# Editing a minibinder against a YCII-related domain-containing protein

The starting design was a helical minibinder of 94 residues: SEEEEEEAELELELLLEAMFEEFRERGLSEEEARRKVRRGRRVFRRAMREASENEGDLEAEFRIMRRFNRQMARVMGMSVSEFAEMKEEVAPAY

Its target was a YCII-related domain-containing protein from Ignavibacteriota, or possibly one domain of it: MHFIIIARDFKDEKALERRMAARTEHLKNADKLREEGKLVYAAALLNEEGKMAGSIMAVNFDSEAELNETWIKNEPYVLGKVWETVEINKAAPAPVTQDRK

Structure prediction before any mutation:
């Protein structure tokens, strides 16, 4: 089942420091999802000044319950108070975006 | 994984290059800039060892990385926020 995760960072003056503190663990966790075939695409969302303000991640999980229990519950950016909001959107990927391998 | 380690090592080298260029732009001699970059490399290596020794303890890993970011900012003579921006320009994260 395909999901689009849209996360928005906290905007207080310490938010970037928290993101930098959690960055290594976040990337290790994302790499584990990729190795398990669960991570399709990821990018930092930028504000009008070109600064990081959030994240988008396209993922595959069997259910939203599994996604929450096995990932979001312990996500380093969630536990480290980097992401203020996390939208979980069930999605149907378009055929033209499918891997041709 | 081997790919994960290779990416981390490349990221470190890109960061150290950016630090060297920044010091040179400020007017430090090549010798002074390289000395500061060597200090930064030692700070990075110590933080990675400490994080490895505390693998699985997320609070300890966050604390170690906060200390690392503060120590690197001190090496650079900039605020932690300024250092964070520099690091993201070198190796953006999602």
């Amino acid at each position: 089942m395909h999901f689009i995760i849209i996360a928005r960072d906290f905007k207080d003056e310490k938010a970037l420091e928290r993101r930098m503190a959690a960055r290594t663990e976040h990337l290790k966790n994302a790499d584990k999802l990729r190795e398990e075939g669960k991570l399709v695409y990821a990018a930092a969302l930028l504000n009008e000044e070109g600064k990081m303000a959030g994240s988008i991640m396209a993922v595959n999980f069997d259910s939203e319950a599994e996604l929450n229990e096995t990932w979001i519950k312990n996500e380093p950016y969630v536990l480290g108070k980097v992401w203020e909001t996390v939208e979980i959107n069930k999605a149907a990927p378009a055929p033209v975006t499918q891997d041709r391998k | 994984s081997e790919e994960e380690e290779e990416e981390a090592e490349l990221e470190l080298e890109l960061l150290l290059e950016a630090m060297f260029e920044e010091f040179r732009e400020r007017g430090l001699s090549e010798e002074e800039a390289r000395r500061k970059v060597r200090r930064g490399r030692r700070v990075f290596r110590r933080a990675m060892r400490e994080a490895s020794e505390n693998e699985g303890d997320l609070e300890a890993e966050f604390r170690i990385m906060r200390r690392f970011n503060r120590q690197m900012a001190r090496v650079m003579g900039m605020s932690v926020s300024e250092f964070a921006e520099m690091k993201e320009e070198v190796a953006p994260a999602y």

The binder's third and fourth helices lay against a helical stretch of the target around Met20, while its first helix faced target Arg23, Lys28 and Asp31. Its C-terminal loop placed Tyr94 among target Leu27, Ala30, Ala42 and Ala43. All structures and effects on binding were computed, not measured.

## Trial 1: E61R+A93S

Binder Glu61, in helix 3, rested against the like-charged target Glu25, and Ala93, in the terminal loop, touched target Arg23 and Leu27. The edited design ranked far higher and became the baseline for further edits. Arg61 formed a salt bridge with target Glu25, while Ser93 kept alanine's contacts. Turning repulsion into attraction was a plausible cause, although neither edit was tried alone.

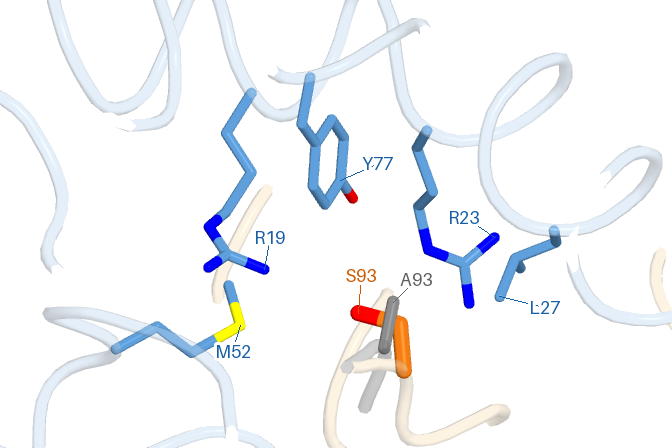
A93S is shown near target Arg23 and Leu27, with the old side chain gray, the new one orange and target residues blue. Each close-up shows one of several predicted models, with close polar atoms joined by dashes; a bond that most other predictions lack is treated as absent in the text.

## Trial 2: E7R

In helix 1, binder Glu7 lay near another acid, target Asp31. The ranking hardly moved, and the baseline stood. Arg7 made a salt bridge with that aspartate, but binder Asn69 and Phe83 lost contact with target Met20, possibly offsetting any benefit.

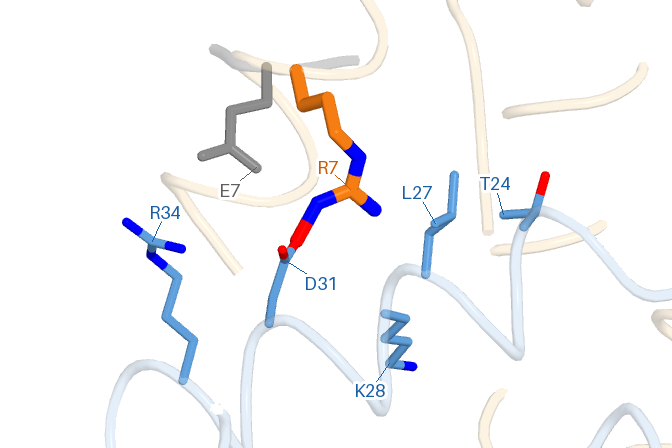
E7R is shown with target Lys28, Asp31 and Arg34.

## Trial 3: N69R+S81Y

Binder Asn69, in helix 3, touched target Met20 and hydrogen-bonded to its backbone; Ser81, in helix 4, grazed target Leu16. The pair brought a large predicted loss and was discarded. The binder could not be placed reliably, so no contacts explained the result, though either larger side chain might have crowded the interface.

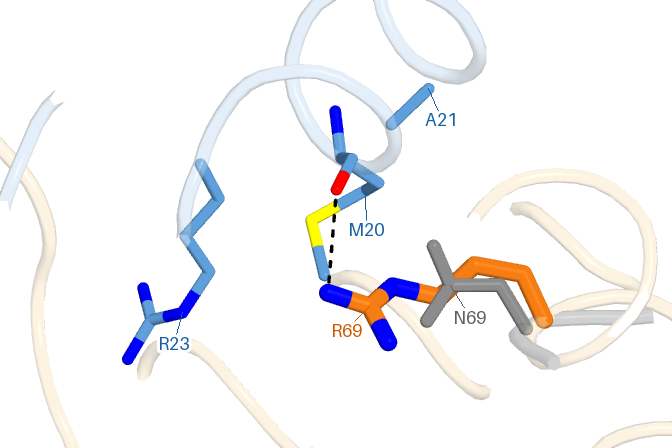
N69R is shown with target Met20, Ala21 and Arg23.

## Trial 4: E88L

From helix 4, binder Glu88 formed a salt bridge with target Arg23 and leaned on target Met52. The edit was predicted to be harmful and was dropped. Leu88 still touched the methionine but could not pair with the arginine, suggesting that charge mattered here beyond packing.

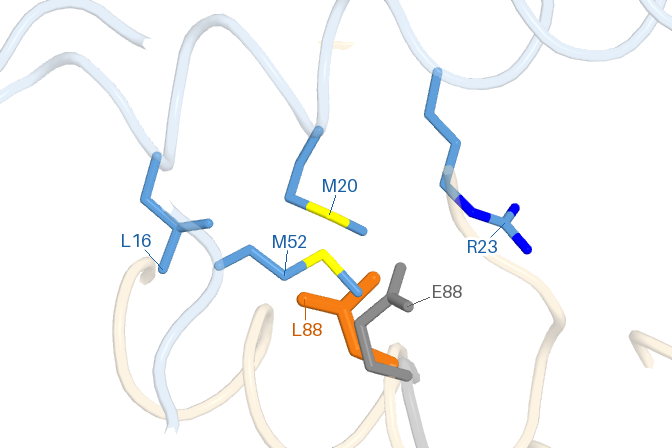
E88L is shown with target Arg23 and Met52.

## Trial 5: F62Y+Y94Q

Binder Phe62, in helix 3, sat among target Ala22, Glu25, Pro76 and Gly80. Binder Tyr94 covered the patch around target Leu27 and Ala42 and made a backbone hydrogen bond to target Ser55. This variant ranked far lower and was set aside. With no dependable binding geometry, the cause remained uncertain, but both edits increased polarity at largely nonpolar sites.

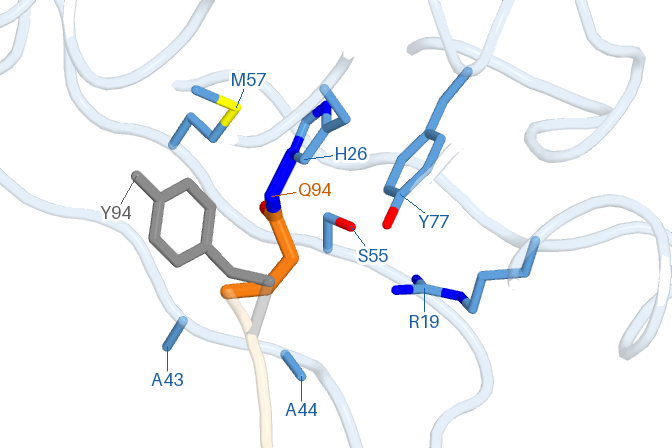
Y94Q is shown with target His26, Ala43, Ser55 and Met57.

## Trial 6: N69W+S93Q

Binder Asn69 contacted target Met20, and binder Ser93 lay against target Arg23 and Leu27. The modelled interface deteriorated sharply, and neither edit was kept. Trp69 preserved asparagine's contacts, whereas Gln93 only brushed target Arg23, and binder Ala91 lost its backbone hydrogen bond to that arginine. Glutamine may have displaced the loop, though the bulky tryptophan could also have contributed.

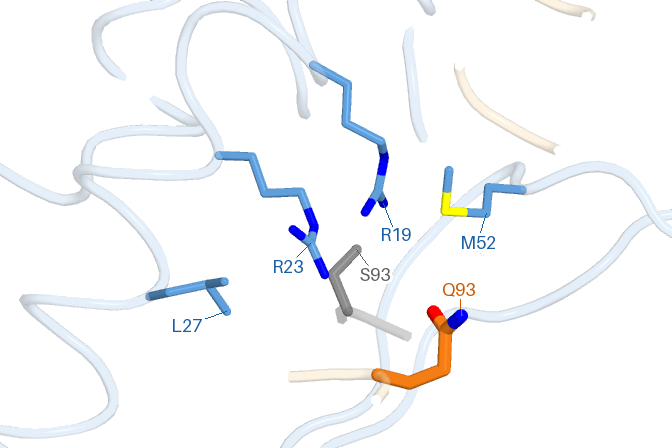
S93Q is shown with target Arg23, Leu27 and Met52.

## Trial 7: Y94F

This edit removed the hydroxyl from binder Tyr94, which touched target Leu27, Ala30, Ala42 and Ala43. The result was superior by the score and became the baseline. Phe94 retained those contacts and added target His26 and Met57, while its backbone hydrogen bond moved from target Ser55 to His26. A plain aromatic ring probably suited this hydrophobic pocket because burying a hydroxyl costs its interactions with water.

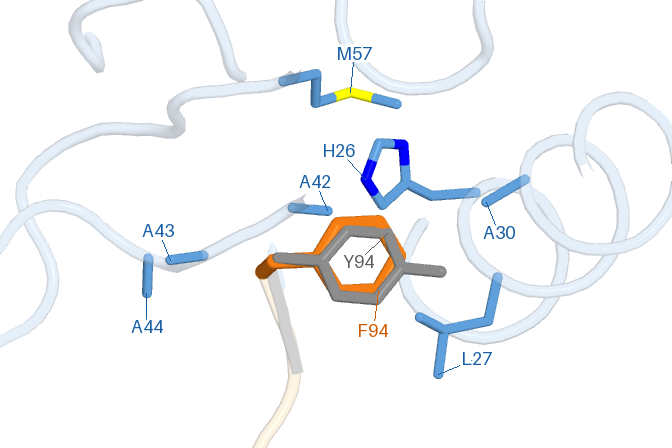
Y94F is shown with target His26, Leu27, Ala42 and Met57.

## Trial 8: R66N+R70Y

Binder Arg66 and Arg70, in helix 3, each formed a salt bridge with target Glu17. Replacing them was predicted to be harmless, but the baseline was retained. Both new residues touched the glutamate, Tyr70 hydrogen-bonded to it, and Asn66 also reached target Ala21. These contacts may have compensated for the lost charge pairs.

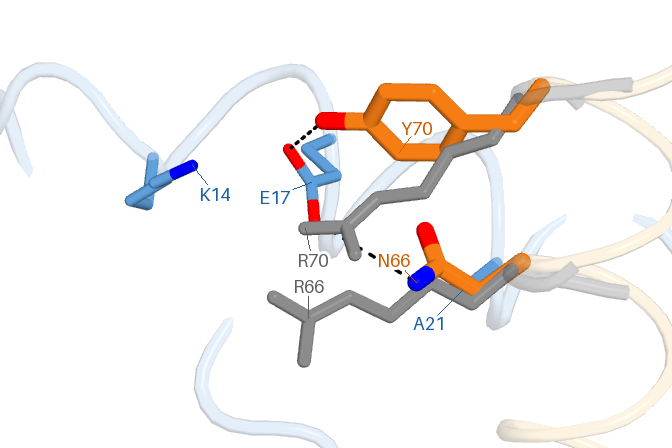
R66N+R70Y is shown with target Lys14, Glu17 and Ala21.

## Trial 9: E7R

Binder Glu7 still faced target Asp31 in the baseline that now carried Phe94. The charge reversal ranked about level and was not adopted. Arg7 paired with the aspartate, while binder Arg66 lost its salt bridge to target Glu17. The changes may have cancelled, or the new pair may have been worth little in competition with water.

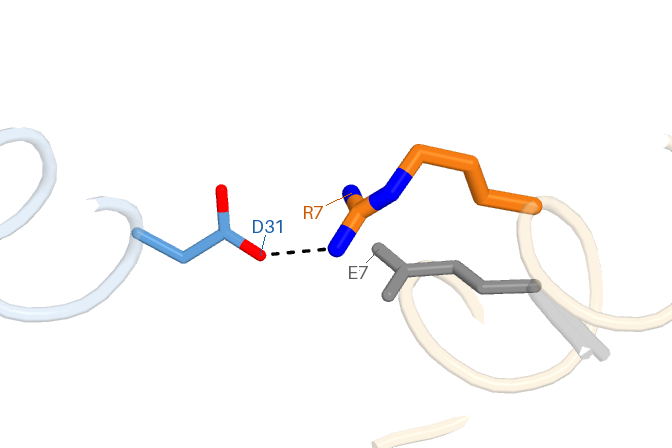
E7R is shown with target Asp31.

## Trial 10: E3L+F62H

Binder Glu3, in helix 1, lay near target Glu35, while binder Phe62 spanned target Ala22, Glu25, Pro76 and Gly80. The variant was far inferior by the score and was rejected. Leu3 scarcely reached the target, and His62 held only target Ala22. Poorer packing by the smaller, more polar ring was a likely explanation, although its effect was not isolated.

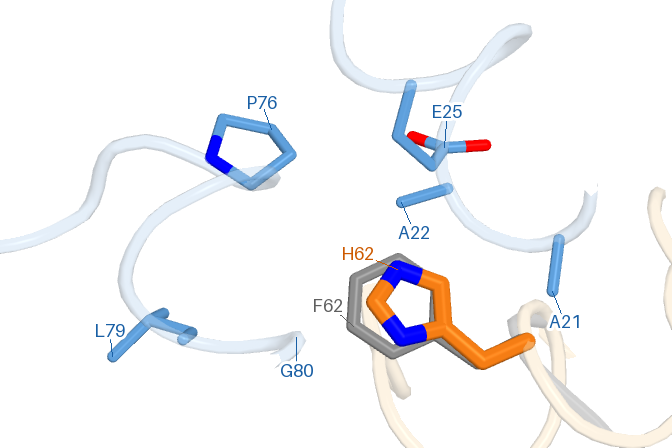
F62H is shown with target Ala22, Glu25, Pro76 and Gly80.

## Trial 11: E7R+V80L

Binder Glu7 sat near target Asp31, and Val80, in helix 4, touched target Glu17. Together the edits gave a predicted gain, and both entered the baseline. Arg7 bridged to the aspartate, and Leu80 reached target Met20 as well as Glu17. Binder Asn69 and Phe83 regained contact with the methionine, while Lys87 lost it. Since E7R alone had been neutral on the same baseline, the longer leucine probably supplied the gain by helping to enclose target Met20.

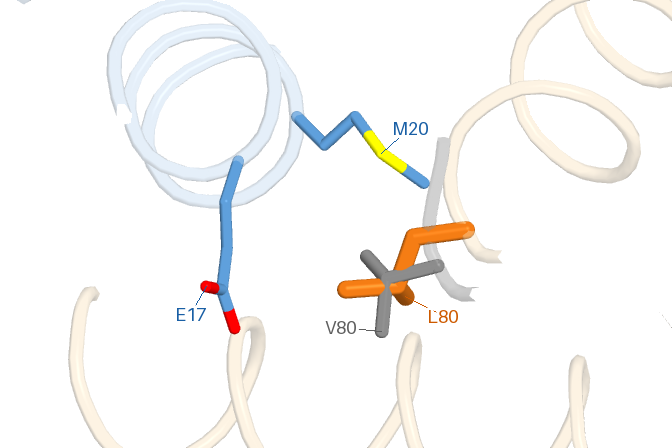
V80L is shown with target Glu17 and Met20.

## Trial 12: S93P

Binder Ser93 rested on target Arg23 and Leu27. With proline there, the design ranked far lower, so serine stayed. Pro93 touched target Met52 instead. Target Arg23 gained a backbone hydrogen bond from binder Pro92 but lost its links to binder Glu88 and Ala91. Consecutive prolines restrict a backbone severely and probably forced the loop into a less suitable shape.

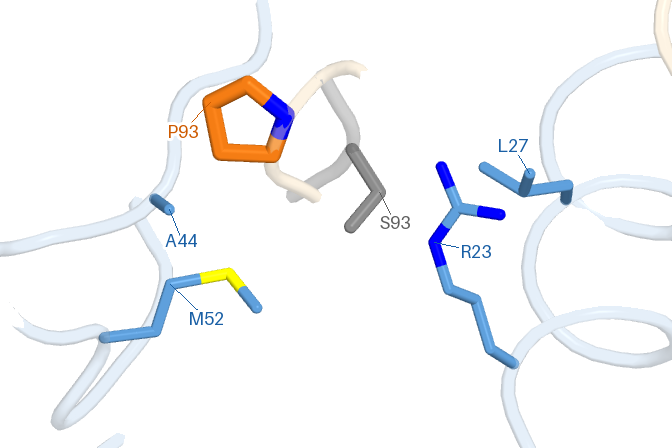
S93P is shown with target Arg23, Leu27 and Met52.

## Trial 13: E3D

Binder Glu3 now formed a salt bridge with target Arg34, close to target Glu35. Shortening it made no appreciable difference to the ranking, and the baseline remained. Asp3 lost the bridge and stayed near the like charge, which suggested that this pairing contributed little.

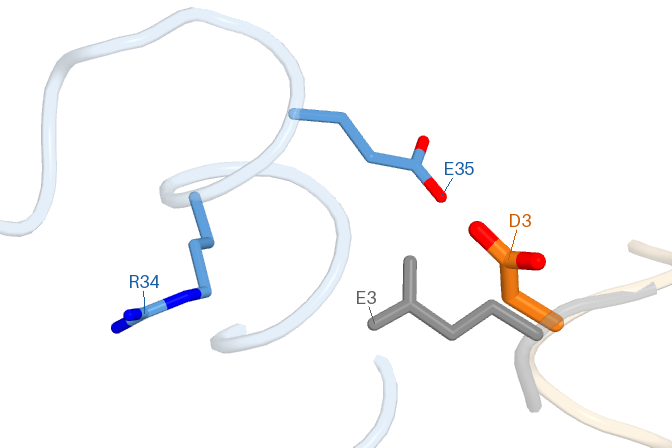
E3D is shown with target Arg34 and Glu35.

## Trial 14: E11D+L58S

Binder Glu11, in helix 1, paired with target Arg23, and Leu58, in helix 3, lay across target Glu25 and Leu79. The modelled interface deteriorated, and the edits were dropped. Asp11 had no persistent contact, and Ser58 merely skimmed target Leu79. Both side chains seemed too short for their partners, and either could have caused the loss.

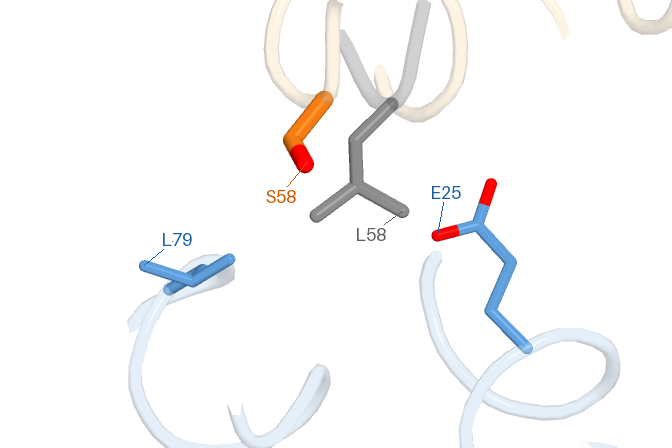
L58S is shown with target Glu25 and Leu79.

## Trial 15: R7K

Binder Arg7 held a salt bridge with target Asp31. Lysine was predicted to be neither helpful nor harmful, so arginine remained. Lys7 made only marginal contact with the aspartate, further evidence that this bridge was dispensable.

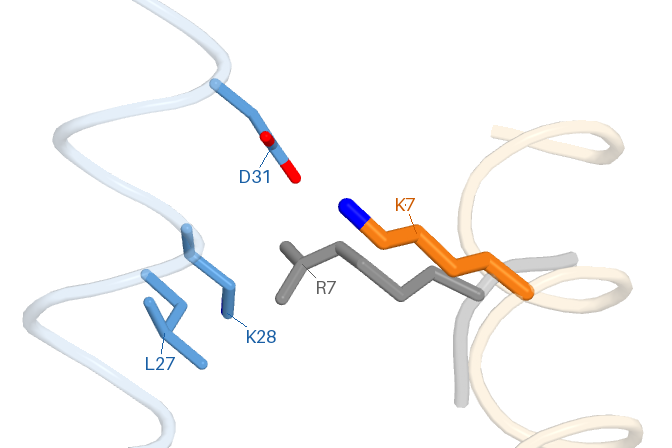
R7K is shown with target Leu27, Lys28 and Asp31.

## Trial 16: E88Q+A91L

Binder Glu88 and the loop residue Ala91 both engaged target Arg23, through a salt bridge and a backbone hydrogen bond respectively. A predicted loss followed, leaving the baseline unchanged. Gln88 kept only its contact with target Met52, and Leu91 lay against the arginine without the hydrogen bond. Packing apparently could not replace the polar interactions, though each edit's share was unknown.

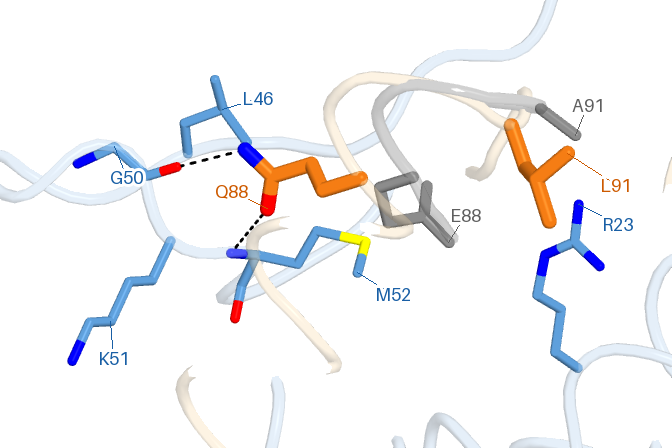
E88Q+A91L is shown with target Arg23, Lys51 and Met52.

## Trial 17: A84L+F94L

Binder Ala84, in helix 4, touched target Leu16 and Met20, while Phe94 occupied the pocket beside target Leu27. The variant ranked lower and was not kept. Leu94 lost target Ala30 but gained target Met57 and a backbone hydrogen bond to target Arg19. Leu84 added target Glu17, yet binder Asn69 and Leu80 came away from target Met20. Crowding at position 84 or loss of the aromatic ring could have been responsible.

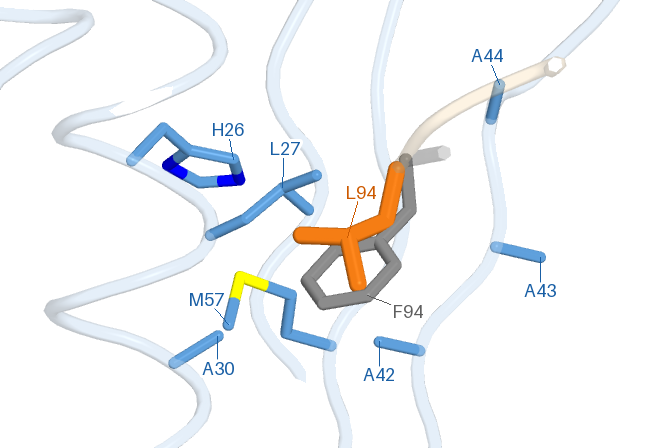
F94L is shown with target His26, Leu27, Ala30 and Met57.

## Trial 18: E88Q+S93P

Binder Glu88 paired with target Arg23, and binder Ser93 touched that arginine and target Leu27. The combination was predicted to be very harmful and was discarded. Gln88 exchanged the salt bridge for a hydrogen bond to the backbone of target Gly50, and Pro93 touched target Arg23 and Met52 but not Leu27. Proline alone had produced a large loss, so it was probably sufficient here.

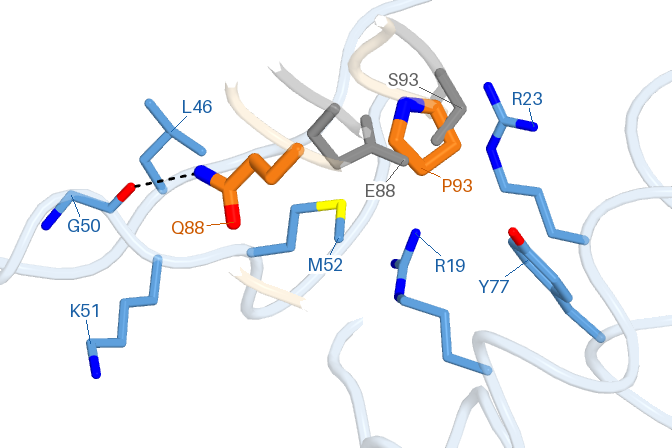
E88Q+S93P is shown with target Arg23, Gly50 and Met52.

## What the target wants from a binder

The best design came from trial 11 and carried E7R+E61R+V80L+A93S+Y94F. It ranked far higher than the start, and its interface was predicted with confidence.

Its sequence was: SEEEEERAELELELLLEAMFEEFRERGLSEEEARRKVRRGRRVFRRAMREASENEGDLEARFRIMRRFNRQMARVMGMSLSEFAEMKEEVAPSF

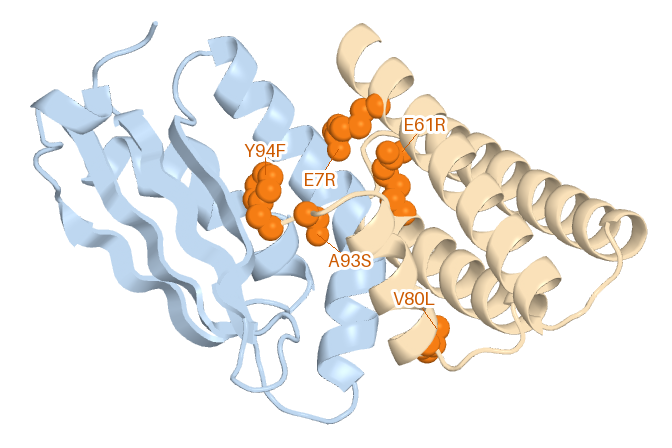
The final complex is shown with the target pale blue, the binder pale orange and side chains that differ from the start as orange spheres.

The predictions favored two aromatic anchors on the binder: Phe94 in the pocket formed by target His26, Leu27, Ala30, Ala42 and Ala43, and Phe62 against target Ala22, Pro76 and Gly80. They also favored surrounding target Met20 with binder Asn69, Leu80, Phe83 and a small Ala84, and meeting target Glu25 with a positive Arg61 and a hydrophobic Leu58. Among these positions, only 94 was edited alone, so the other preferences were less certain.

Target Arg23 appeared to need polar partners: glutamates at binder positions 88 and perhaps 11, and the backbone of Ala91, with a small residue such as serine at 93. By contrast, the salt bridges from binder positions 3, 7, 66 and 70 could be given up at little predicted cost.

The predictions most directly argued against proline at binder position 93 and against trading the charge at 88 for leucine. Paired edits also cautioned against more polar anchors, larger residues at 69, 84 or 93, and shorter ones at 11 or 58.